The starting design was an 83-residue helical minibinder, modelled with its second and third helices lying across a DUF1292 domain-containing protein from Veillonella.

Target sequence: MATDAILDFYDALDFEIIDFDGYDTLFVELLDDGTYATVSDDDGHMPDTLDTPIVFNVYDDTDSFQWSVSLNDSHQLQALLEEHTSTEDFLNALQMIRTENIENYQ

Starting binder: PTLFEEVLREAGPEELAELELFFSQVAADFELLFEVYRRRAEEQGGATPELIARFEGALAHQMEFFRRQFGALIQHLSRKLRQ

Helix 2 ran from the target's S64–W67 stretch to its helix around I102. Helix 3 reached from target Y105, across the strands, to the acidic loops carrying D21, D43 and D63. All structures and effects described here came from comparing computed predictions, not from measurements. Each mutant was judged against the parent sequence, meaning the best design up to that point, and every swap was in the binder.

## Mutant 1: H76L/R82Y

In helix 3, H76 rested against target Y59 and D63 and hydrogen-bonded to the D63 backbone, while R82 formed a salt bridge with target D21. The mutant ranked far worse and could not be placed reliably on the target. Leucine has no side-chain hydrogen bond to offer and tyrosine no positive charge, so either swap may have been responsible.

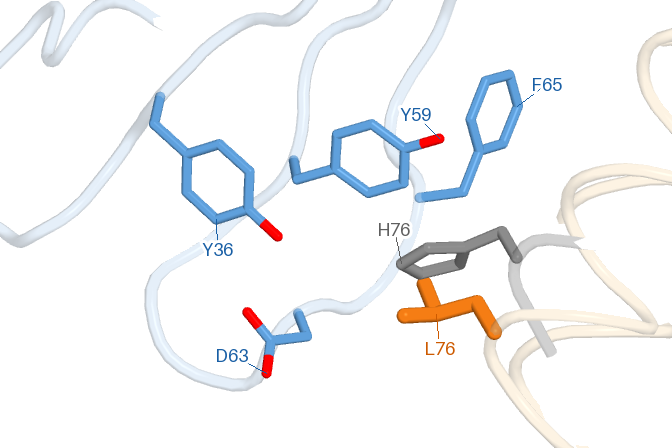
H76L near target Y36, Y59, D63 and F65, with the old side chain gray, the new one orange and target residues blue. The close-ups each come from a single predicted structure, whose polar contacts are dashed; the discussion ignores those that don't recur across predictions.

## Mutant 2: E14K/G71T

E14, in helix 2, only grazed target T62 and S64, and G71, in helix 3, had no lasting contact. The predicted effect was positive, and this became the parent sequence. K14 hydrogen-bonded to T62 and S64 and T71 brushed target D43, although binder R82 lost its salt bridge. Removing a negative charge beside an acidic loop may have helped, but neither swap was tested alone.

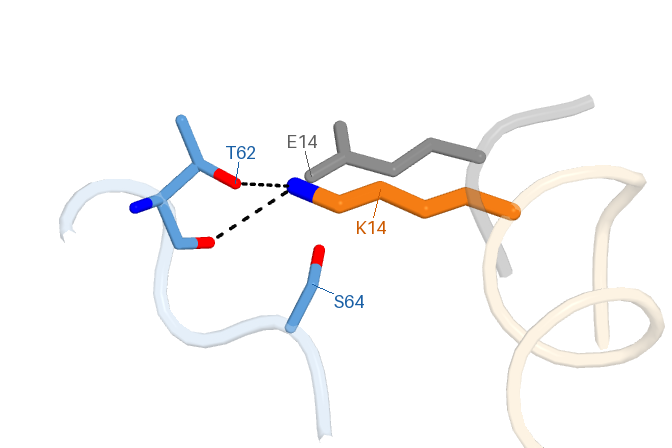
E14K beside target T62 and S64.

## Mutant 3: Q69H/H76I

Q69 lay against V55 on a target strand, and H76 met target Y59 and the D63 backbone. Swapping both was predicted to be very harmful, and no dependable binding arrangement emerged. Isoleucine cannot reproduce the H76 hydrogen bond, though a rigid ring at position 69 might also have fitted poorly.

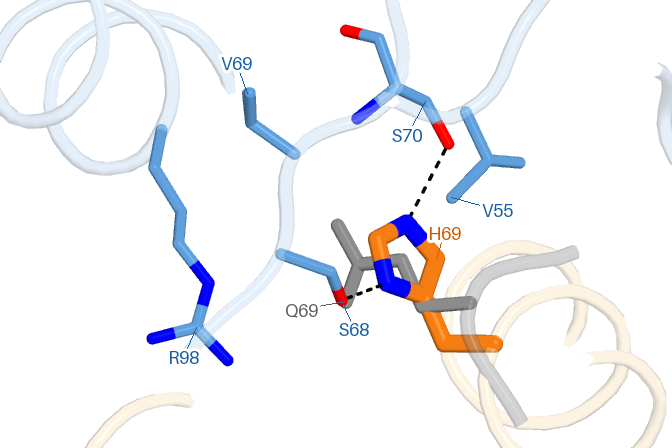
Q69H among target V55, S68, V69, S70 and R98.

## Mutant 4: V26R/F65E

V26, in helix 2, had no consistent partner, while the binder's F65, in helix 3, leaned on target S70. This mutant ranked far better, and both swaps were carried forward.

E65 still touched S70, and hydrogen bonds appeared from binder Q69 to S70 and from binder R67 to the target's D42 backbone. R26 landed near target R98, a pairing that should repel. Replacing a bulky ring on a polar patch therefore seems the likelier source of the gain, though that is an inference.

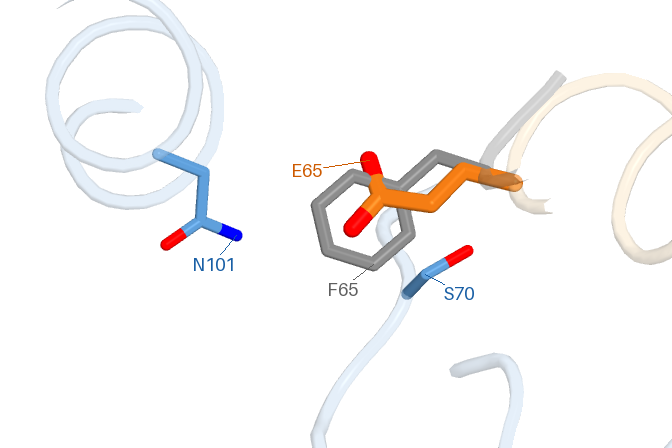
F65E beside target S70 and N101.

## Mutant 5: D29T/L33N

Both of these helix 2 residues touched target I102, and D29 also formed a salt bridge with target R98. The predicted effect was strongly negative, with no trustworthy placement of the binder. Polar asparagine is a poor stand-in for leucine against a hydrophobic isoleucine, which could explain the drop, but a β-branched threonine might also have strained the helix.

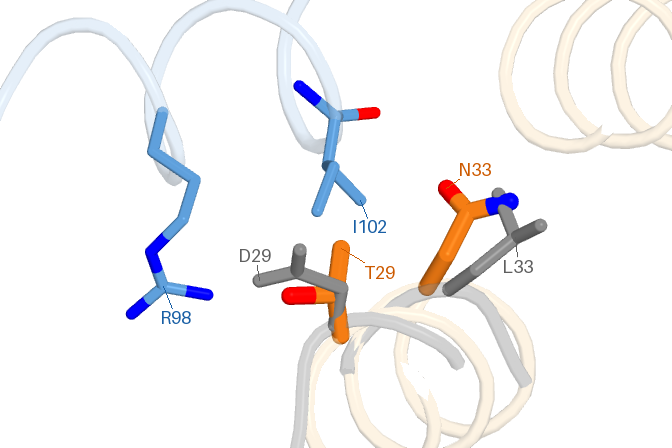
D29T/L33N laid onto the parent's pose, with target R98 and I102.

## Mutant 6: Q62M/H76M

Q62, in helix 3, sat against target I102. H76 contacted target F20 and Y59 while bonding to the D63 backbone. With methionine at both positions, the design ranked far worse.

M62 reached I102 and target Y105, and M76 kept the aromatic neighbours but not the hydrogen bond. Binder K14 also lost bonds to the target's T62 and S64 side chains. Hydrophobic contact alone may be insufficient at position 76, although Q62M could share the blame.

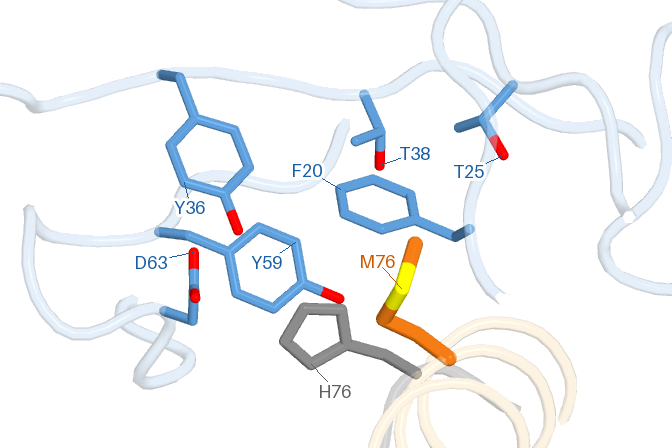
H76M among target F20, T25, Y36, T38, Y59 and D63.

## Mutant 7: R40E/R67K

Both arginines hydrogen-bonded to the target's backbone, R40 at E103 and R67 at D42. The swaps were predicted to be harmless but brought no gain, so the parent sequence stayed. Neither new residue held a steady contact, suggesting that those bonds were dispensable.

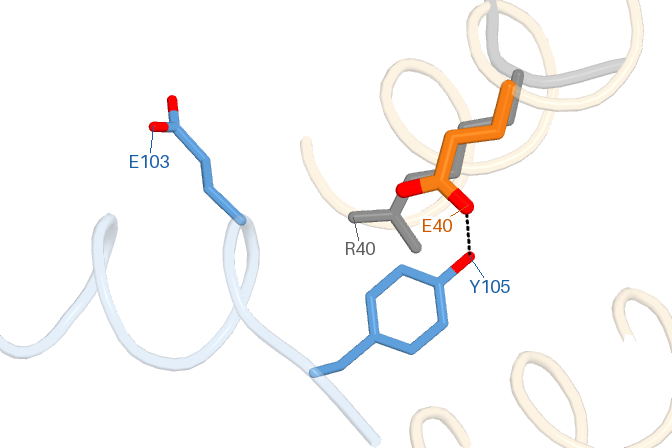
R40E near target E103 and Y105.

## Mutant 8: E18K/R68L

E18, in helix 2, lay against target S64 and F65 and bonded to the latter's backbone. R68, in helix 3, touched target P53 and formed a salt bridge with target D42. This pair ranked far worse, leaving the binder's position unresolved. Reversing one charge and removing the other probably disrupted polar anchoring, though the effects cannot be separated.

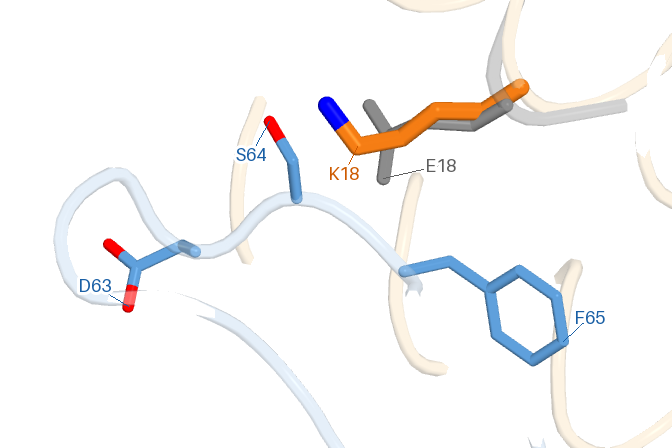
E18K laid onto the parent's pose, with target D63, S64 and F65.

## Mutant 9: K14Q/R26A/Y37W

Along helix 2, K14 bonded to target T62 and S64, R26 sat near target R98, and Y37 skimmed target Y105. Together the swaps were predicted to be helpful, and all three entered the parent sequence.

Q14 gave up the lysine's bonds, while A26 and W37 made only glancing contact. Binder R40 and R54 gained hydrogen bonds to the backbones of target Y105 and Q106, respectively. Relief of the repulsion with R98 is a plausible contributor, though it was not isolated.

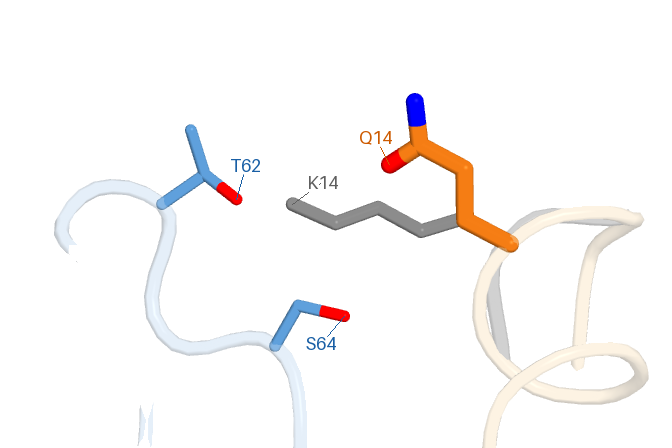
K14Q beside target T62 and S64.

## Mutant 10: W37Y/H61N

W37 lightly touched target Y105 and Q106, and H61, in helix 3, rested on Y105. The ranking hardly moved, and the parent sequence was kept. N61 still met Y105, while the newly gained backbone bonds from binder R40 and R54 disappeared. Apparently neither those bonds nor the tryptophan were essential.

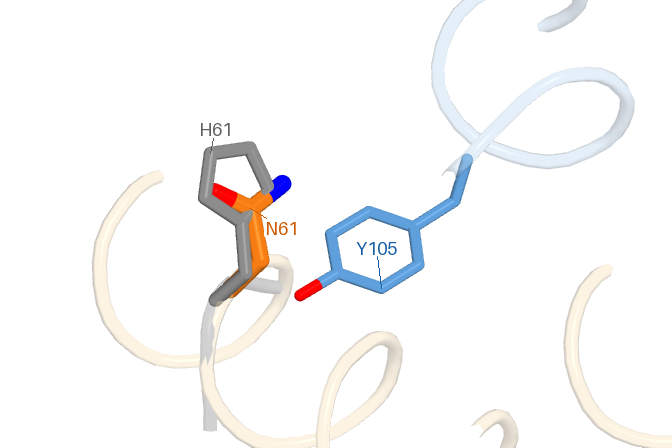
H61N beside target Y105.

## Mutant 11: S24E/L32K

In helix 2, S24 had no regular partner, and L32 lay against target T99 and I102. The predicted effect was neutral, so neither swap was adopted. E24 stayed clear of the target, while K32 kept I102 and formed a salt bridge with target E103. Lysine's long hydrocarbon stem may have partly substituted for leucine.

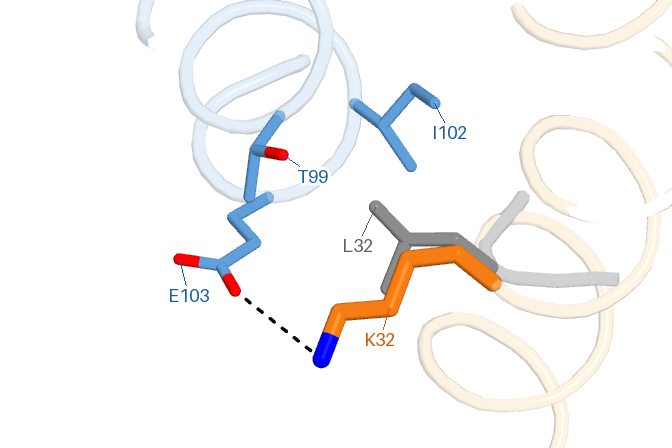
L32K with target T99, I102 and E103.

## Mutant 12: E65V/Q69E/K80R

E65 and Q69 both engaged target S70, Q69 also touched target V55, and K80 bonded to the target's D63 backbone. This mutant ranked about level with the parent sequence and was set aside.

V65 still touched S70, R80 kept the backbone bond, and E69 added a salt bridge with target R98. Position 65 apparently did not need a negative charge, at least with glutamate at 69.

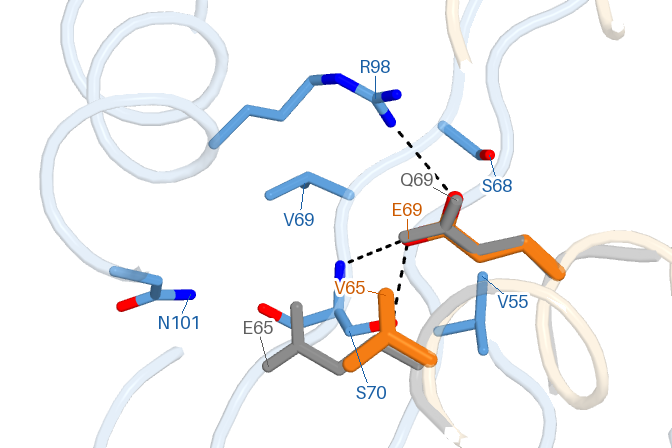
Q69E/E65V among target V55, S68, V69, S70, R98 and N101.

## Mutant 13: T2S/A26S/G57A

T2 sat in a loop without steady target contact, A26 grazed target R98, and the G57 backbone hydrogen-bonded to target Y105. These small swaps were predicted to be harmless, and the parent sequence stood. S26 still grazed R98. A57 lost the bond, but binder W37 settled against Y105, perhaps compensating.

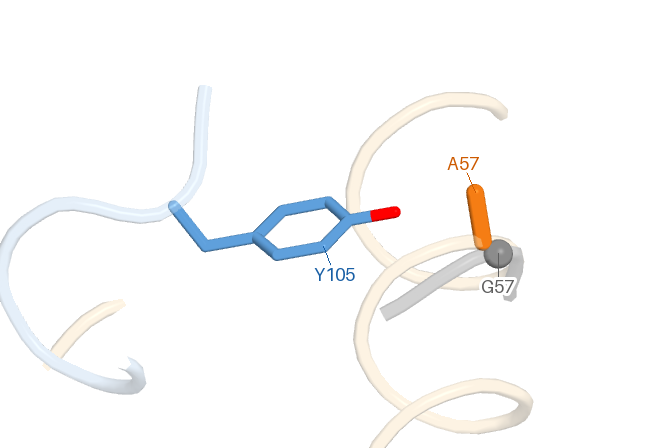
G57A beside target Y105.

## Mutant 14: H61V/A72S/Q75H

In helix 3, H61 met target Y105, and A72 brushed target S40, N57 and Y59. Q75 touched target G44 and bonded to the neighbouring D43 backbone. There was little predicted effect, and nothing was carried forward. V61 and H75 preserved the old contacts, while S72 added a hydrogen bond to S40 that may only have replaced one with water.

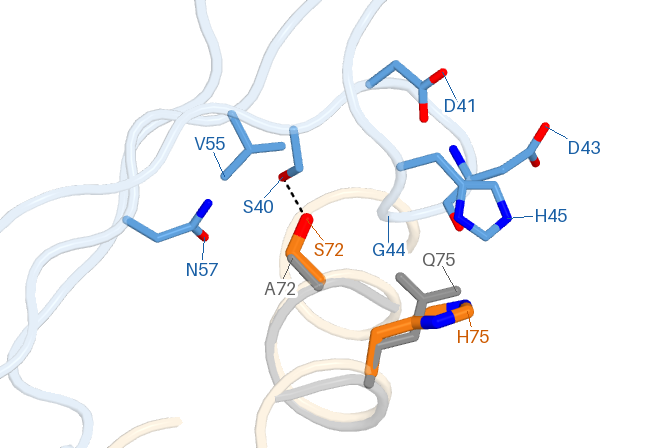
A72S/Q75H among target S40, D43, G44, V55 and N57.

## Mutant 15: Q25N/D29A

Q25, in helix 2, bonded to the target's Q66 backbone and lay against W67. D29 paired with target R98 and touched I102. Shortening both left the ranking about the same and the parent sequence in place.

Only faint contacts remained at either position, but binder F66 now met R98, and binder Q69 met target S68 and V69. The salt bridge thus looked expendable, which casts more suspicion on L33N in mutant 5.

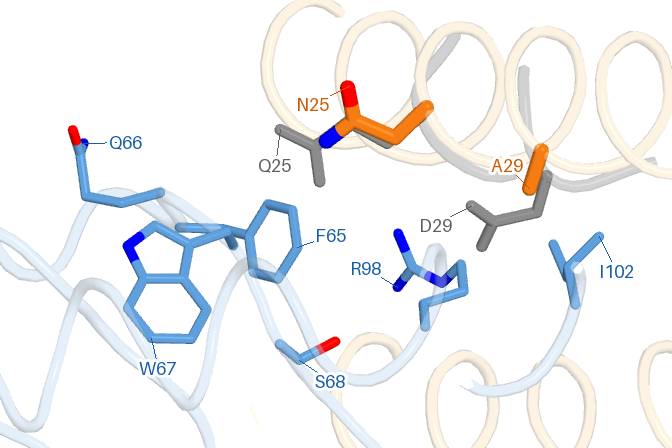
Q25N/D29A with target Q66, W67, R98 and I102.

## Mutant 16: Q69E/K80R

Q69 contacted target V55 and S70, and K80 held target D63. This time binder E65 was left alone. The pair ranked neither clearly better nor worse and was not retained. Salt bridges formed from E69 to target R98 and from R80 to D63, but the cost of drawing charges out of water may have offset them.

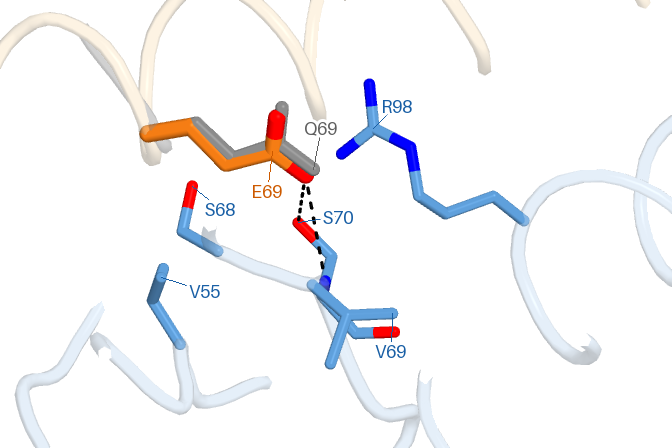
Q69E among target V55, S68, V69, S70 and R98.

## Mutant 17: R39Y/H76L

R39, in helix 2, had no stable target contact, while H76 nestled among target F20, Y59 and D63 and bonded to the D63 backbone. The predicted effect was strongly negative.

Y39 also stayed off the target. L76 touched target F20, N57 and Y59 but lacked the hydrogen bond, and binder K80 no longer lay against D63. With position 39 outside the interface, losing the histidine is the likelier cause.

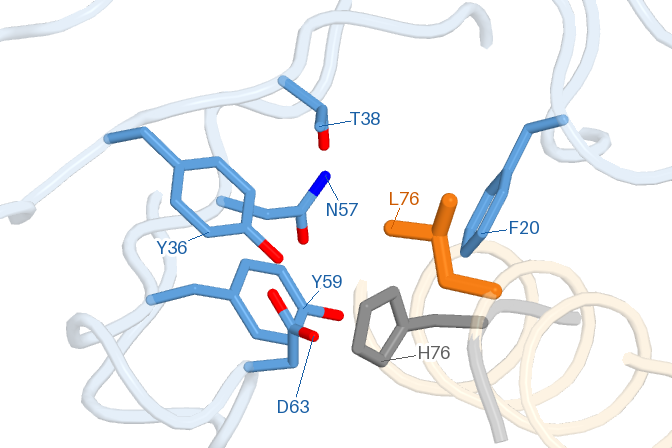
H76L among target F20, Y36, T38, N57, Y59 and D63.

## The best design and what the target favors

Mutant 9 was the best overall. It ranked far better than the start, from which it differed by E14Q/V26A/Y37W/F65E/G71T, and its interface was predicted with confidence.

Final binder: PTLFEEVLREAGPQELAELELFFSQAAADFELLFEVWRRRAEEQGGATPELIARFEGALAHQMEEFRRQFTALIQHLSRKLRQ

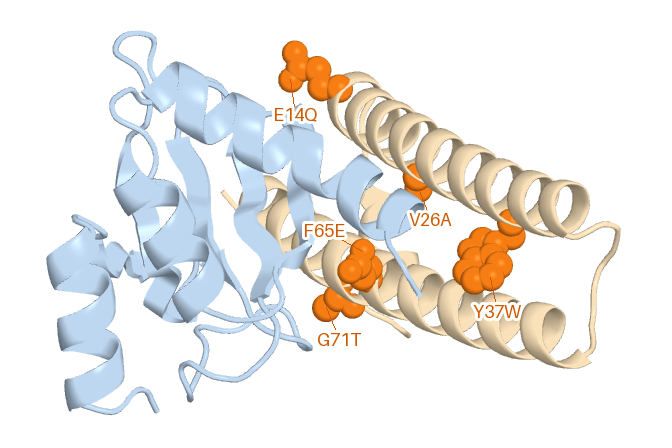
The whole final complex, with the target pale blue, the binder pale orange and side chains that differ from the start as orange spheres.

The predictions favored histidine at binder position 76, where it could both lie against target F20 and Y59 and hydrogen-bond to the D63 backbone. Every mutant with a hydrophobic replacement ranked far worse, although each carried a second swap. With less certainty, they favored hydrophobic L33 against target I102, acidic E18 at the target's F65 backbone and basic R68 beside target D42. Binder L21, F22 and L73 also covered target F65, but were never varied.

Near target S70, the better-ranked designs had something smaller than phenylalanine at binder position 65, with glutamine or glutamate at 69. They also suggested keeping position 26 small and uncharged beside target R98, and avoiding an acid at 14. Binder positions 32, 40, 61 and 67 tolerated the changes tried, and extra salt bridges brought no clear predicted gain.